# Side-chain chemistry of a minibinder against a Phyllobacterium ImmA/IrrE family metallo-endopeptidase

A surface that interleaves nonpolar and charged side chains poses a chemical problem: a binder must cover the former without stripping the latter of water and leaving them unpartnered. The site considered here is such a surface, formed by helices and loops of an ImmA/IrrE family metallo-endopeptidase from Phyllobacterium. All structures and effects on binding are computed estimates, presumably reasonable, and none has been measured.

Target sequence, possibly a single domain of the protein: MNIALAREMMVYAADLLKYRCPNDPPEIRVEPDLKCLGQIRWSWLRPPVITLRHWRDGNLKDQGVLVHELAHHVQRENGVDMTDNVSYQYDKTEVEAITAQCRWLQSKGENPRDQLSEASIFKMTGDREFAKMEWLDSQPIGARFNTRRISGDFALR

Starting minibinder, 65 residues: MFDLFKREEFESDDDYREYLAMKLFLILLVFTDDEEREKYVSYIKNVAGDDFEEVYDQAIKILNR

Folding the sequences together gives this model.
């Protein structure tokens, strides 16, 4: 993974969304068995980690996924409540992440429509209850069953 | 299918217009094909009612940044 590229993407997302840019990107791992294309996960006791299903050098779809997760990192580092799934706050955080993803893709000469996953398209145009269920399904089991005060372990896709 | 949060979820008309403008902006950003885009734009127009021109102007400002 090219750390300089990840830093460039993080700076881009922060500037675009008008957030303070964090000092460093989180750890980024590639996990072929990941059930989604990208995810950021964190806990009260552990720093955030971004996991990607794929990373192919020069692949713009993969870069778009990474920028999306880095936007969530920027949001979290700026104090945005990333744990609220019952109000429009979740919808707004996804709008911002998809915006960063799309603008990055455009800056590289791509049409965002062609490079977004079906899941991303559905999240922005689909059923809010489905999007809420997708968020719940992405959470560690403890967070789903209101054990947040015990585990404090979270994920976003 | 396009399921927007309702006005009563928001503290003010300004906040709701801003929300609608963000959603419209994203639709305009992603969907470049007129036929694919039209149903979502029409839905936002119906929800915004008399406010649609202001919502649209705000979305275009964001799109053109």
């Amino acid at each position: 993974m090219n750390i300089a590229l990840a830093r460039e993407m993080m700076v881009y997302a922060a500037d675009l969304l008008k957030y303070r840019c964090p000092n460093d990107p989180p750890e980024i791992r590639v996990e072929p068995d990941l059930k989604c294309l990208g995810q950021i996960r964190w806990s009260w006791l552990r720093p955030p980690v971004i996991t990607l299903r794929h990373w192919r050098d020069g692949n713009l779809k993969d870069q778009g996924v990474l920028v999306h997760e880095l936007a969530h990192h920027v949001q979290r580092e700026n104090g945005v409540d990333m744990t609220d799934n019952v109000s429009y706050q979740y919808d707004k955080t996804e709008v911002e992440a998809i915006t960063a993803q799309c603008r990055w893709l455009q800056s590289k000469g791509e049409n965002p429509r062609d490079q977004l996953s079906e899941a991303s398209i559905f999240k922005m145009t689909g059923d809010r209850e489905f999007a809420k269920m997708e968020w719940l399904d992405s959470q560690p089991i403890g967070a789903r069953f209101n054990t947040r005060r015990i585990s404090g372990d979270f994920a976003l896709r | 299918m396009f399921d927007l949060f309702k006005r009563e979820e928001f503290e003010s008309d300004d906040d709701y217009r801003e929300y609608l403008a963000m959603k419209l902006f994203l639709i305009l950003l992603v969907f470049t094909d007129d036929e694919e885009r039209e149903k979502y734009v029409s839905y936002i127009k119906n929800v915004a009612g008399d406010d649609f021109e202001e919502v649209y102007d705000q979305a275009i400002k964001i799109l053109n940044r």

Each design is made from, and compared with, the reference, meaning the best design up to that point. Mutations are always in the binder.

## 1. I27→V

I27→V is a predicted loss for binding. I27, in the binder's first helix, only grazes target M124 and T125, and valine, one carbon shorter, keeps no lasting contact. Binder D3 gains a backbone hydrogen bond to target G126. The lost contact may matter, but it is too marginal to be a firm explanation. The starting design remains the reference.

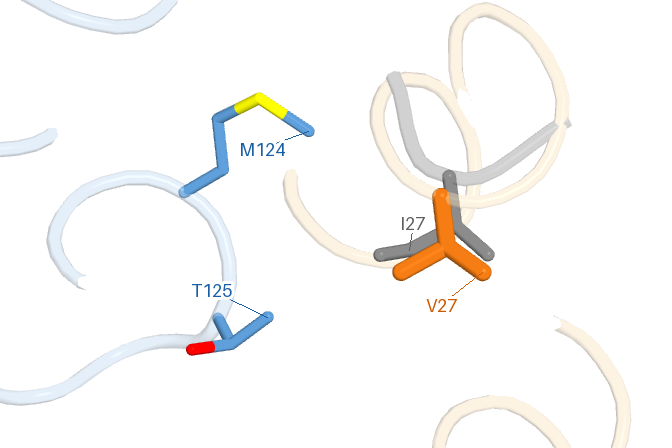
I27→V beside target M124 and T125, with the old side chain gray, the new one orange and target residues blue. Only one of the repeated predictions is pictured each time, with dashes for its possible hydrogen bonds; the description keeps to bonds found in a majority of the models.

## 2. F5→N and F31→N

F5→N with F31→N leaves the binder's predicted hold on the target far looser. Both are loop positions: in the reference, F5 rests against target S87, Y88, D91 and R128, and F31 against R113, I121, M124 and T125. The new design cannot be placed reliably on the target. Replacing large rings with small polar amides plausibly removes much buried surface, though neither mutation can be singled out. Both are discarded.

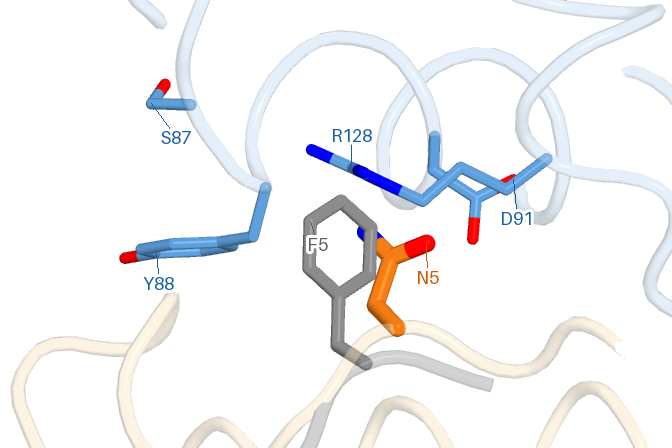
F5→N with target S87, Y88, D91 and R128.

## 3. D3→E and F31→Q

For D3→E with F31→Q, modelled binding deteriorates sharply. D3, in the N-terminal loop, forms a salt bridge with target R128 while lying near the like charge of D127. Glutamate keeps the charge but extends it, and glutamine puts a polar group among the partly nonpolar neighbours of F31. No dependable binding geometry emerges. The loss of F31, shared with design 2, is a suspect but is not isolated. The reference stands.

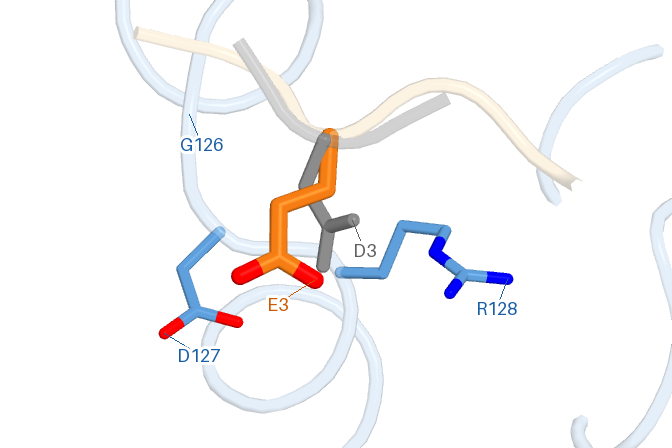
D3→E, laid onto the earlier design's pose, with target G126, D127 and R128.

## 4. F5→P and F25→H

Under F5→P and F25→H, the interface is predicted to become stronger. Proline retains contact with target Y88 and R128 but gives up S87 and D91. In the first helix, H25 lies against target T99 as phenylalanine did. Binder K23, L26 and L29 newly touch target V95, T99 and Q106, respectively, while binder T32 loses its hydrogen bond to N111.

Proline may stiffen the loop, and histidine may better suit a hydroxyl-bearing neighbour, but their contributions cannot be separated. This design becomes the reference.

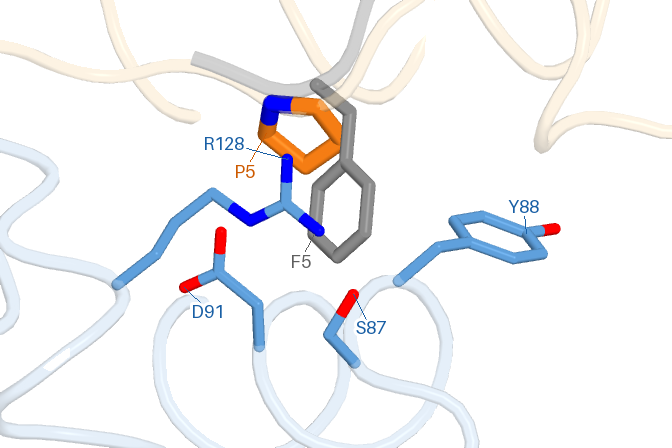
F5→P with target S87, Y88, D91 and R128.

## 5. K23→R

The prediction for K23→R is essentially no effect on binding. From the first helix, K23 forms a salt bridge with target D91, donates hydrogen bonds to the backbone of K123 and M124, and touches V95. Arginine reproduces the polar interactions and loses only the V95 contact, suggesting that either long cation serves. K23 is retained.

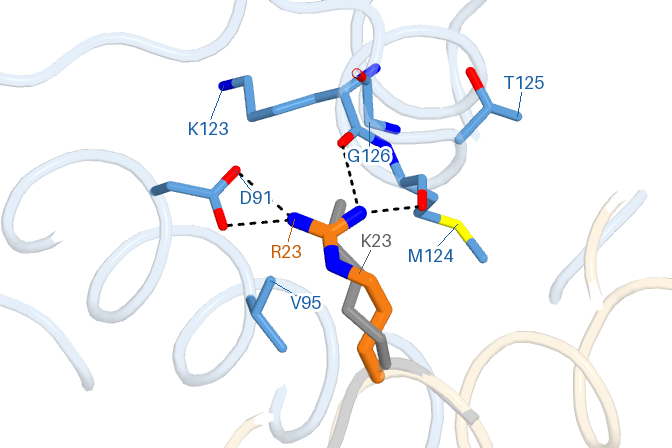
K23→R with target D91, V95 and K123 to G126.

## 6. K23→L and F31→Y

With K23→L and F31→Y, the binder is expected to bind less tightly. Leucine touches target M124 but can form neither the salt bridge nor the hydrogen bonds of lysine. Tyrosine keeps the R113 contact of F31 and loses M124 and T125, perhaps because its hydroxyl is awkward to bury.

Binder Y19 also loses its hydrogen bond to target D91. A new salt bridge from binder E18 to K92 and a hydrogen bond from binder H25 to R103 apparently do not compensate. Either mutation could be responsible, and neither is kept.

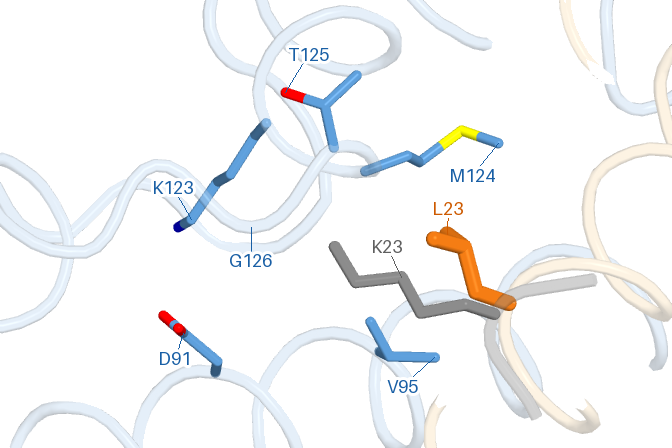
K23→L with target D91, V95 and K123 to G126.

## 7. F10→Y and Y19→F

F10→Y with Y19→F is predicted to be about binding-neutral. Loop residue 10 meets target Y88 with either ring. In the first helix, F19 still touches target D91 but lacks the tyrosine's hydrogen bond to it and its contact with K92. The salt bridge from binder K23 to D91 also disappears, as does a hydrogen bond from the backbone of binder I62 to R103.

These polar links may be worth little net energy, since water competes for them, or Y10 may offset their loss. The reference is unchanged.

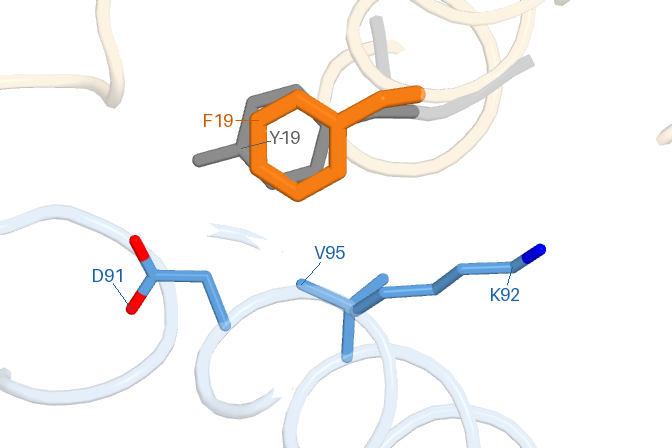
Y19→F with target D91, K92 and V95.

## 8. I27→V

I27→V leaves the modelled hold on the target about as it was. Here I27 only brushes target M124, and valine again has no persistent partner. The same mutation is unfavourable in design 1, so its effect seems to depend on the surrounding sequence in a way the contacts do not explain. I27 stays.

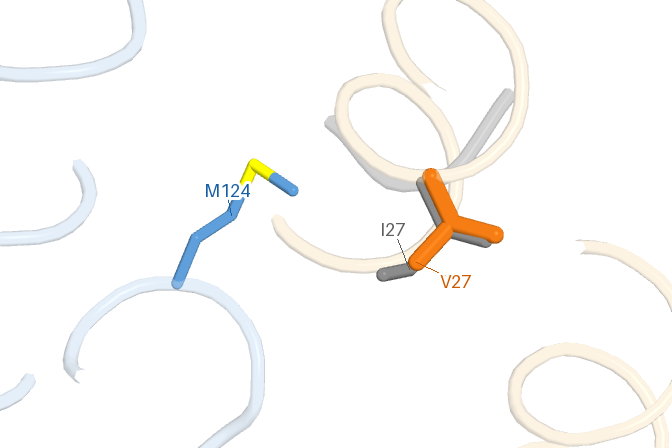
I27→V beside target M124.

## 9. E9→D and L26→I

For E9→D with L26→I, predicted binding improves. Shortening loop residue 9 removes its salt bridge with target R128. I26, in the first helix, keeps the leucine's contacts with target V95, I98, T99 and M124 but not C102. Binder H25 gains a hydrogen bond to T99 and F31 regains I121, while binder L29 loses Q106 and the backbone of I62 loses its bond to R103.

The branching of isoleucine may seat the helix better on this largely nonpolar patch, although the gain belongs only to the pair. This design becomes the reference.

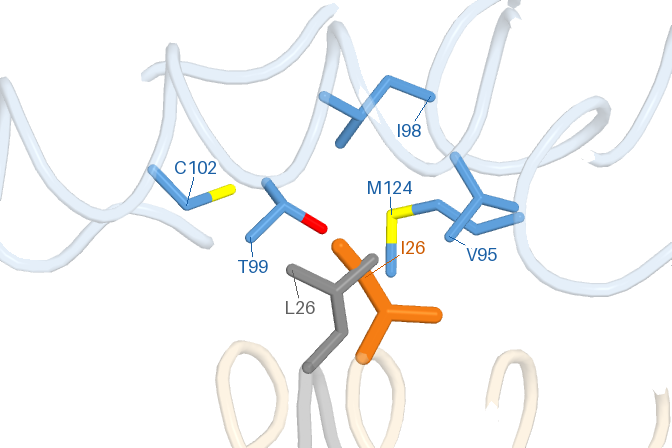
L26→I with target V95, I98, T99, C102 and M124.

## 10. P5→L

Under P5→L, the computed interface becomes stronger. Both side chains touch target Y88. Binder M22 now reaches Y88 too, and binder T32 recovers its hydrogen bond to N111, while binder L4 loses contact with G126. Leucine may complete a nonpolar cluster around the tyrosine ring, and the rigidity of proline appears unnecessary. L5 is carried forward in the new reference.

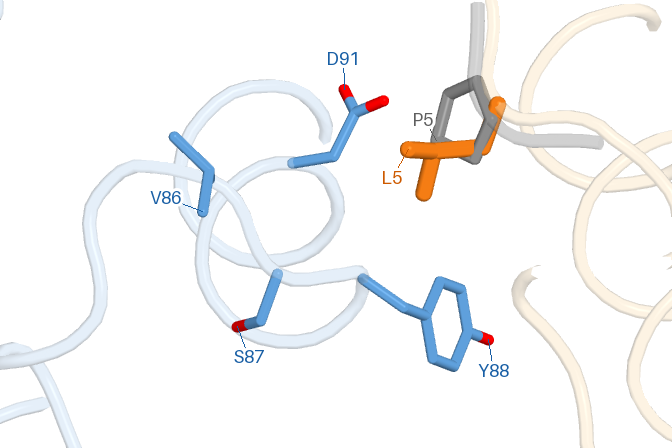
P5→L with target V86, S87, Y88 and D91.

## 11. L4→Q

The prediction for L4→Q is a large reduction in binding. In the N-terminal loop, L4 lies against target T125, whereas glutamine hydrogen-bonds to that residue's backbone. Binder Y19 and M22 lose contact with Y88, and binder L29 with T99. Leucine probably helps brace the loop and first helix against the target, a role that the new hydrogen bond does not fill. L4 is retained.

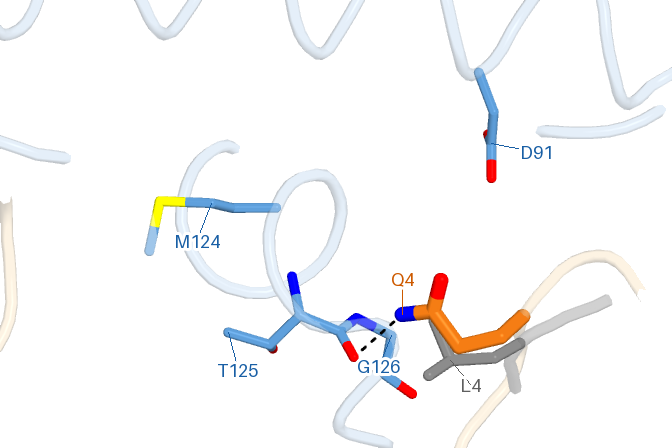
L4→Q with target D91, M124, T125 and G126.

## 12. H25→F and L29→N

With H25→F and L29→N, the binder is expected to bind much less tightly. F25 trades the hydrogen bond to target T99 for contact with T99, C102 and R103, the patch that L29 covers in the reference. N29 instead hydrogen-bonds to Q106 and, through a backbone interaction, to R113.

The binder shifts, and its F10, Y19 and M22 all leave target Y88, with F10 and Y19 now touching K92. Removing a nonpolar anchor from the first helix could explain the slip, but F25 may contribute. Both mutations are discarded.

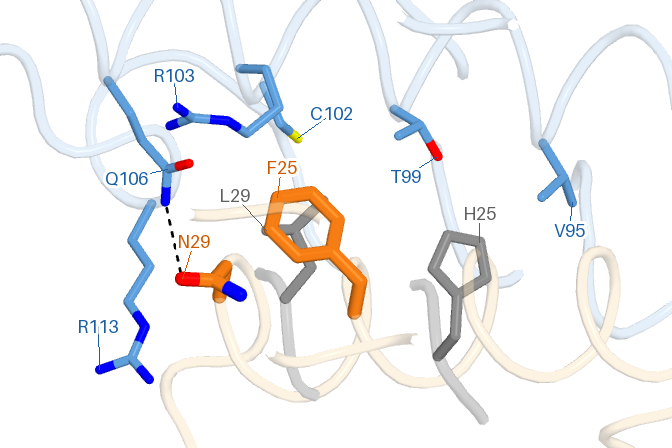
H25→F and L29→N with target V95, T99, C102, R103, Q106 and R113.

## 13. H25→E and I27→V

H25→E with I27→V is a large predicted loss for binding. Glutamate preserves the hydrogen bond to target T99, and valine gives up a glancing contact with T125. These small changes do not account for the outcome. Partly burying a carboxylate may be costly, but the variable effect of I27→V prevents a clean attribution. The reference stands.

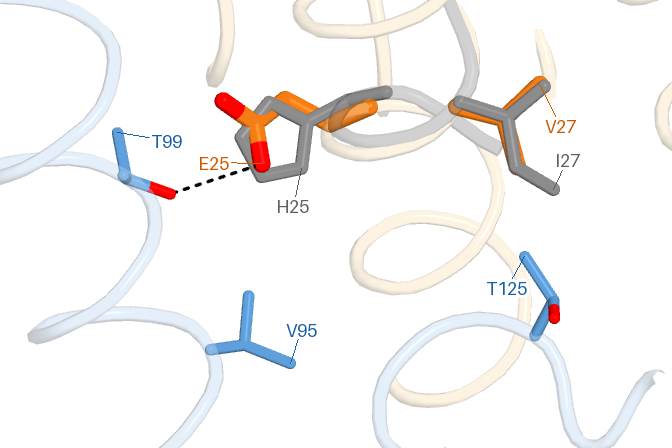
H25→E and I27→V with target V95, T99 and T125.

## 14. L29→F and Y40→L

L29→F with Y40→L leaves the predicted hold far looser. In the reference, L29 fits against target T99, C102 and R103, while Y40, in the second helix, touches T125 and hydrogen-bonds to D127. The new design has no trustworthy placement. Phenylalanine may crowd the first site, and leucine lacks the reach and hydroxyl used at the second. Neither is kept.

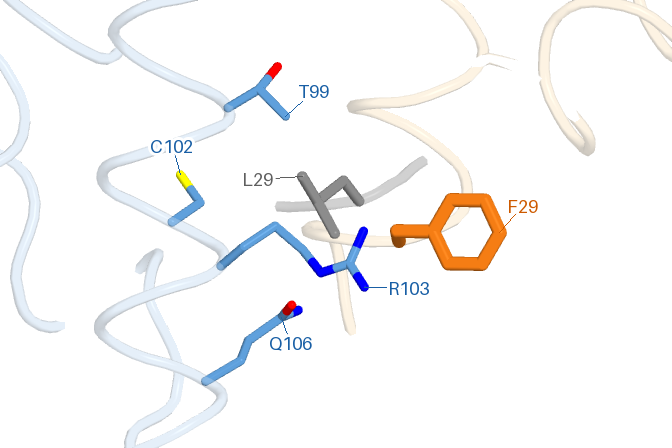
L29→F with target T99, C102, R103 and Q106.

## 15. I27→V and V30→I

For I27→V with V30→I, modelled binding deteriorates greatly. V30, at the end of the first helix, nestles among target C102, R113, L116 and M124, but isoleucine touches only L116 and M124. V27 again loses the light touch on T125. Binder I26 parts from T99 and F31 from M124, and Y19 loses its hydrogen bond to D91. The extra carbon at position 30 may wedge the helix outward, though V27 could share responsibility. The reference is unchanged.

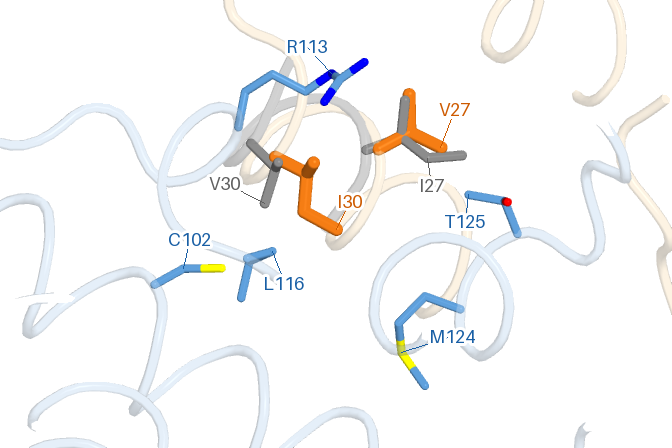
I27→V and V30→I with target C102, R113, L116, M124 and T125.

## 16. E18→I

Under E18→I, the interface is predicted to become much weaker. E18, in the first helix, only skims target Y88, and isoleucine finds no stable partner. Yet the binder moves: its Y19 and K23 lose their polar links to D91, and I26 leaves T99. Binder L63 now touches T99, and R65 bonds to the backbone of target L17. The direct contacts of residue 18 do not explain this, so an effect on the binder's own conformation is possible. E18 stays.

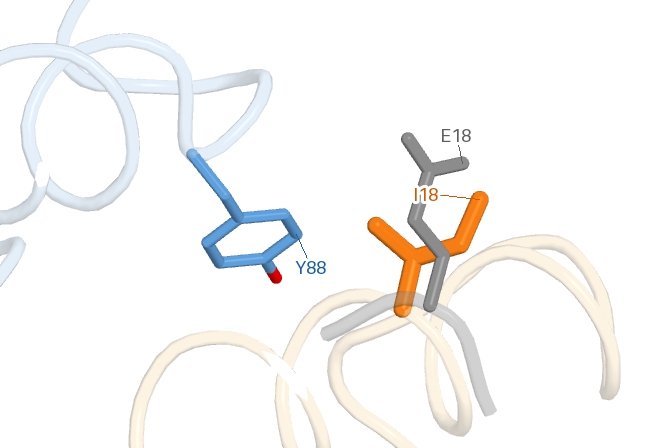
E18→I beside target Y88.

## 17. F31→L and E36→D

The prediction for F31→L with E36→D is greatly reduced binding. In the reference, F31 and second-helix E36 both meet target R113, the latter through a salt bridge, and F31 also covers I121, M124 and T125. The mutations preserve nonpolar character and charge, respectively, yet the bound arrangement becomes uncertain. Size and reach probably matter at one or both positions. Neither mutation is kept.

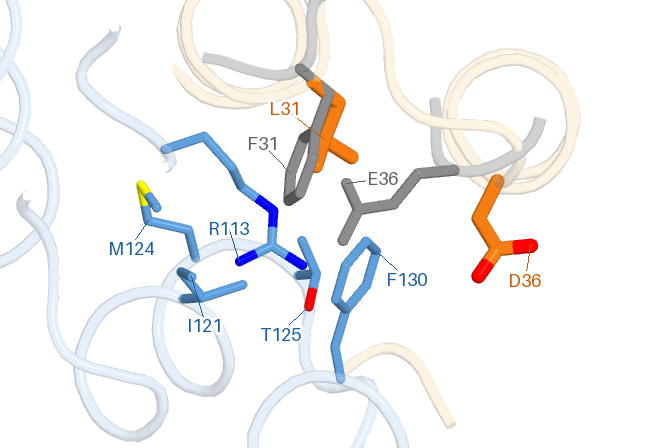
F31→L and E36→D with target R113, I121, M124, T125 and F130.

## Final design and preferences of the site

Design 10 is the best overall. It carries F5→L, E9→D, F25→H and L26→I, has a confidently modelled interface, and is predicted to bind far better than the starting design.

Final sequence: MFDLLKREDFESDDDYREYLAMKLHIILLVFTDDEEREKYVSYIKNVAGDDFEEVYDQAIKILNR

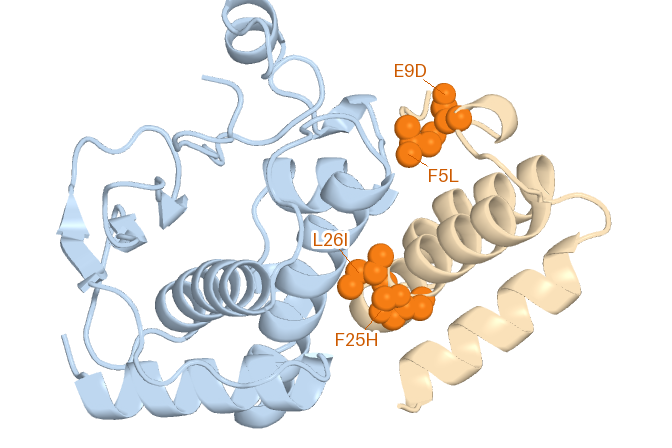
The final complex, with the target pale blue, the binder pale orange and side chains that differ from the start as orange spheres.

The predictions favor a closely fitted nonpolar face on the binder's first helix and the loop after it. I26 covers target V95, I98 and M124, L29 lies over C102, compact V30 sits by L116, and F31 spans R113, I121, M124 and T125. Every design replacing L29, V30 or F31 fares worse, although each also carries a second mutation. Single mutations support leucine at position 4, against target T125, and at position 5, where it joins binder F10, Y19 and M22 around target Y88.

Among polar positions, the predictions favor lysine or arginine at 23, facing target D91 and nearby backbone, and, less certainly, histidine at 25 beside T99. The best design also pairs binder D3 with target R128, E36 with R113, K39 with D127 and E129, and Y40 with D127, though none of these is tested alone.

The modelled results argue against polar replacements for nonpolar anchors, even when they add a hydrogen bond, and against size changes at positions 29 to 31. They also caution against treating a peripheral residue such as E18 as free to change.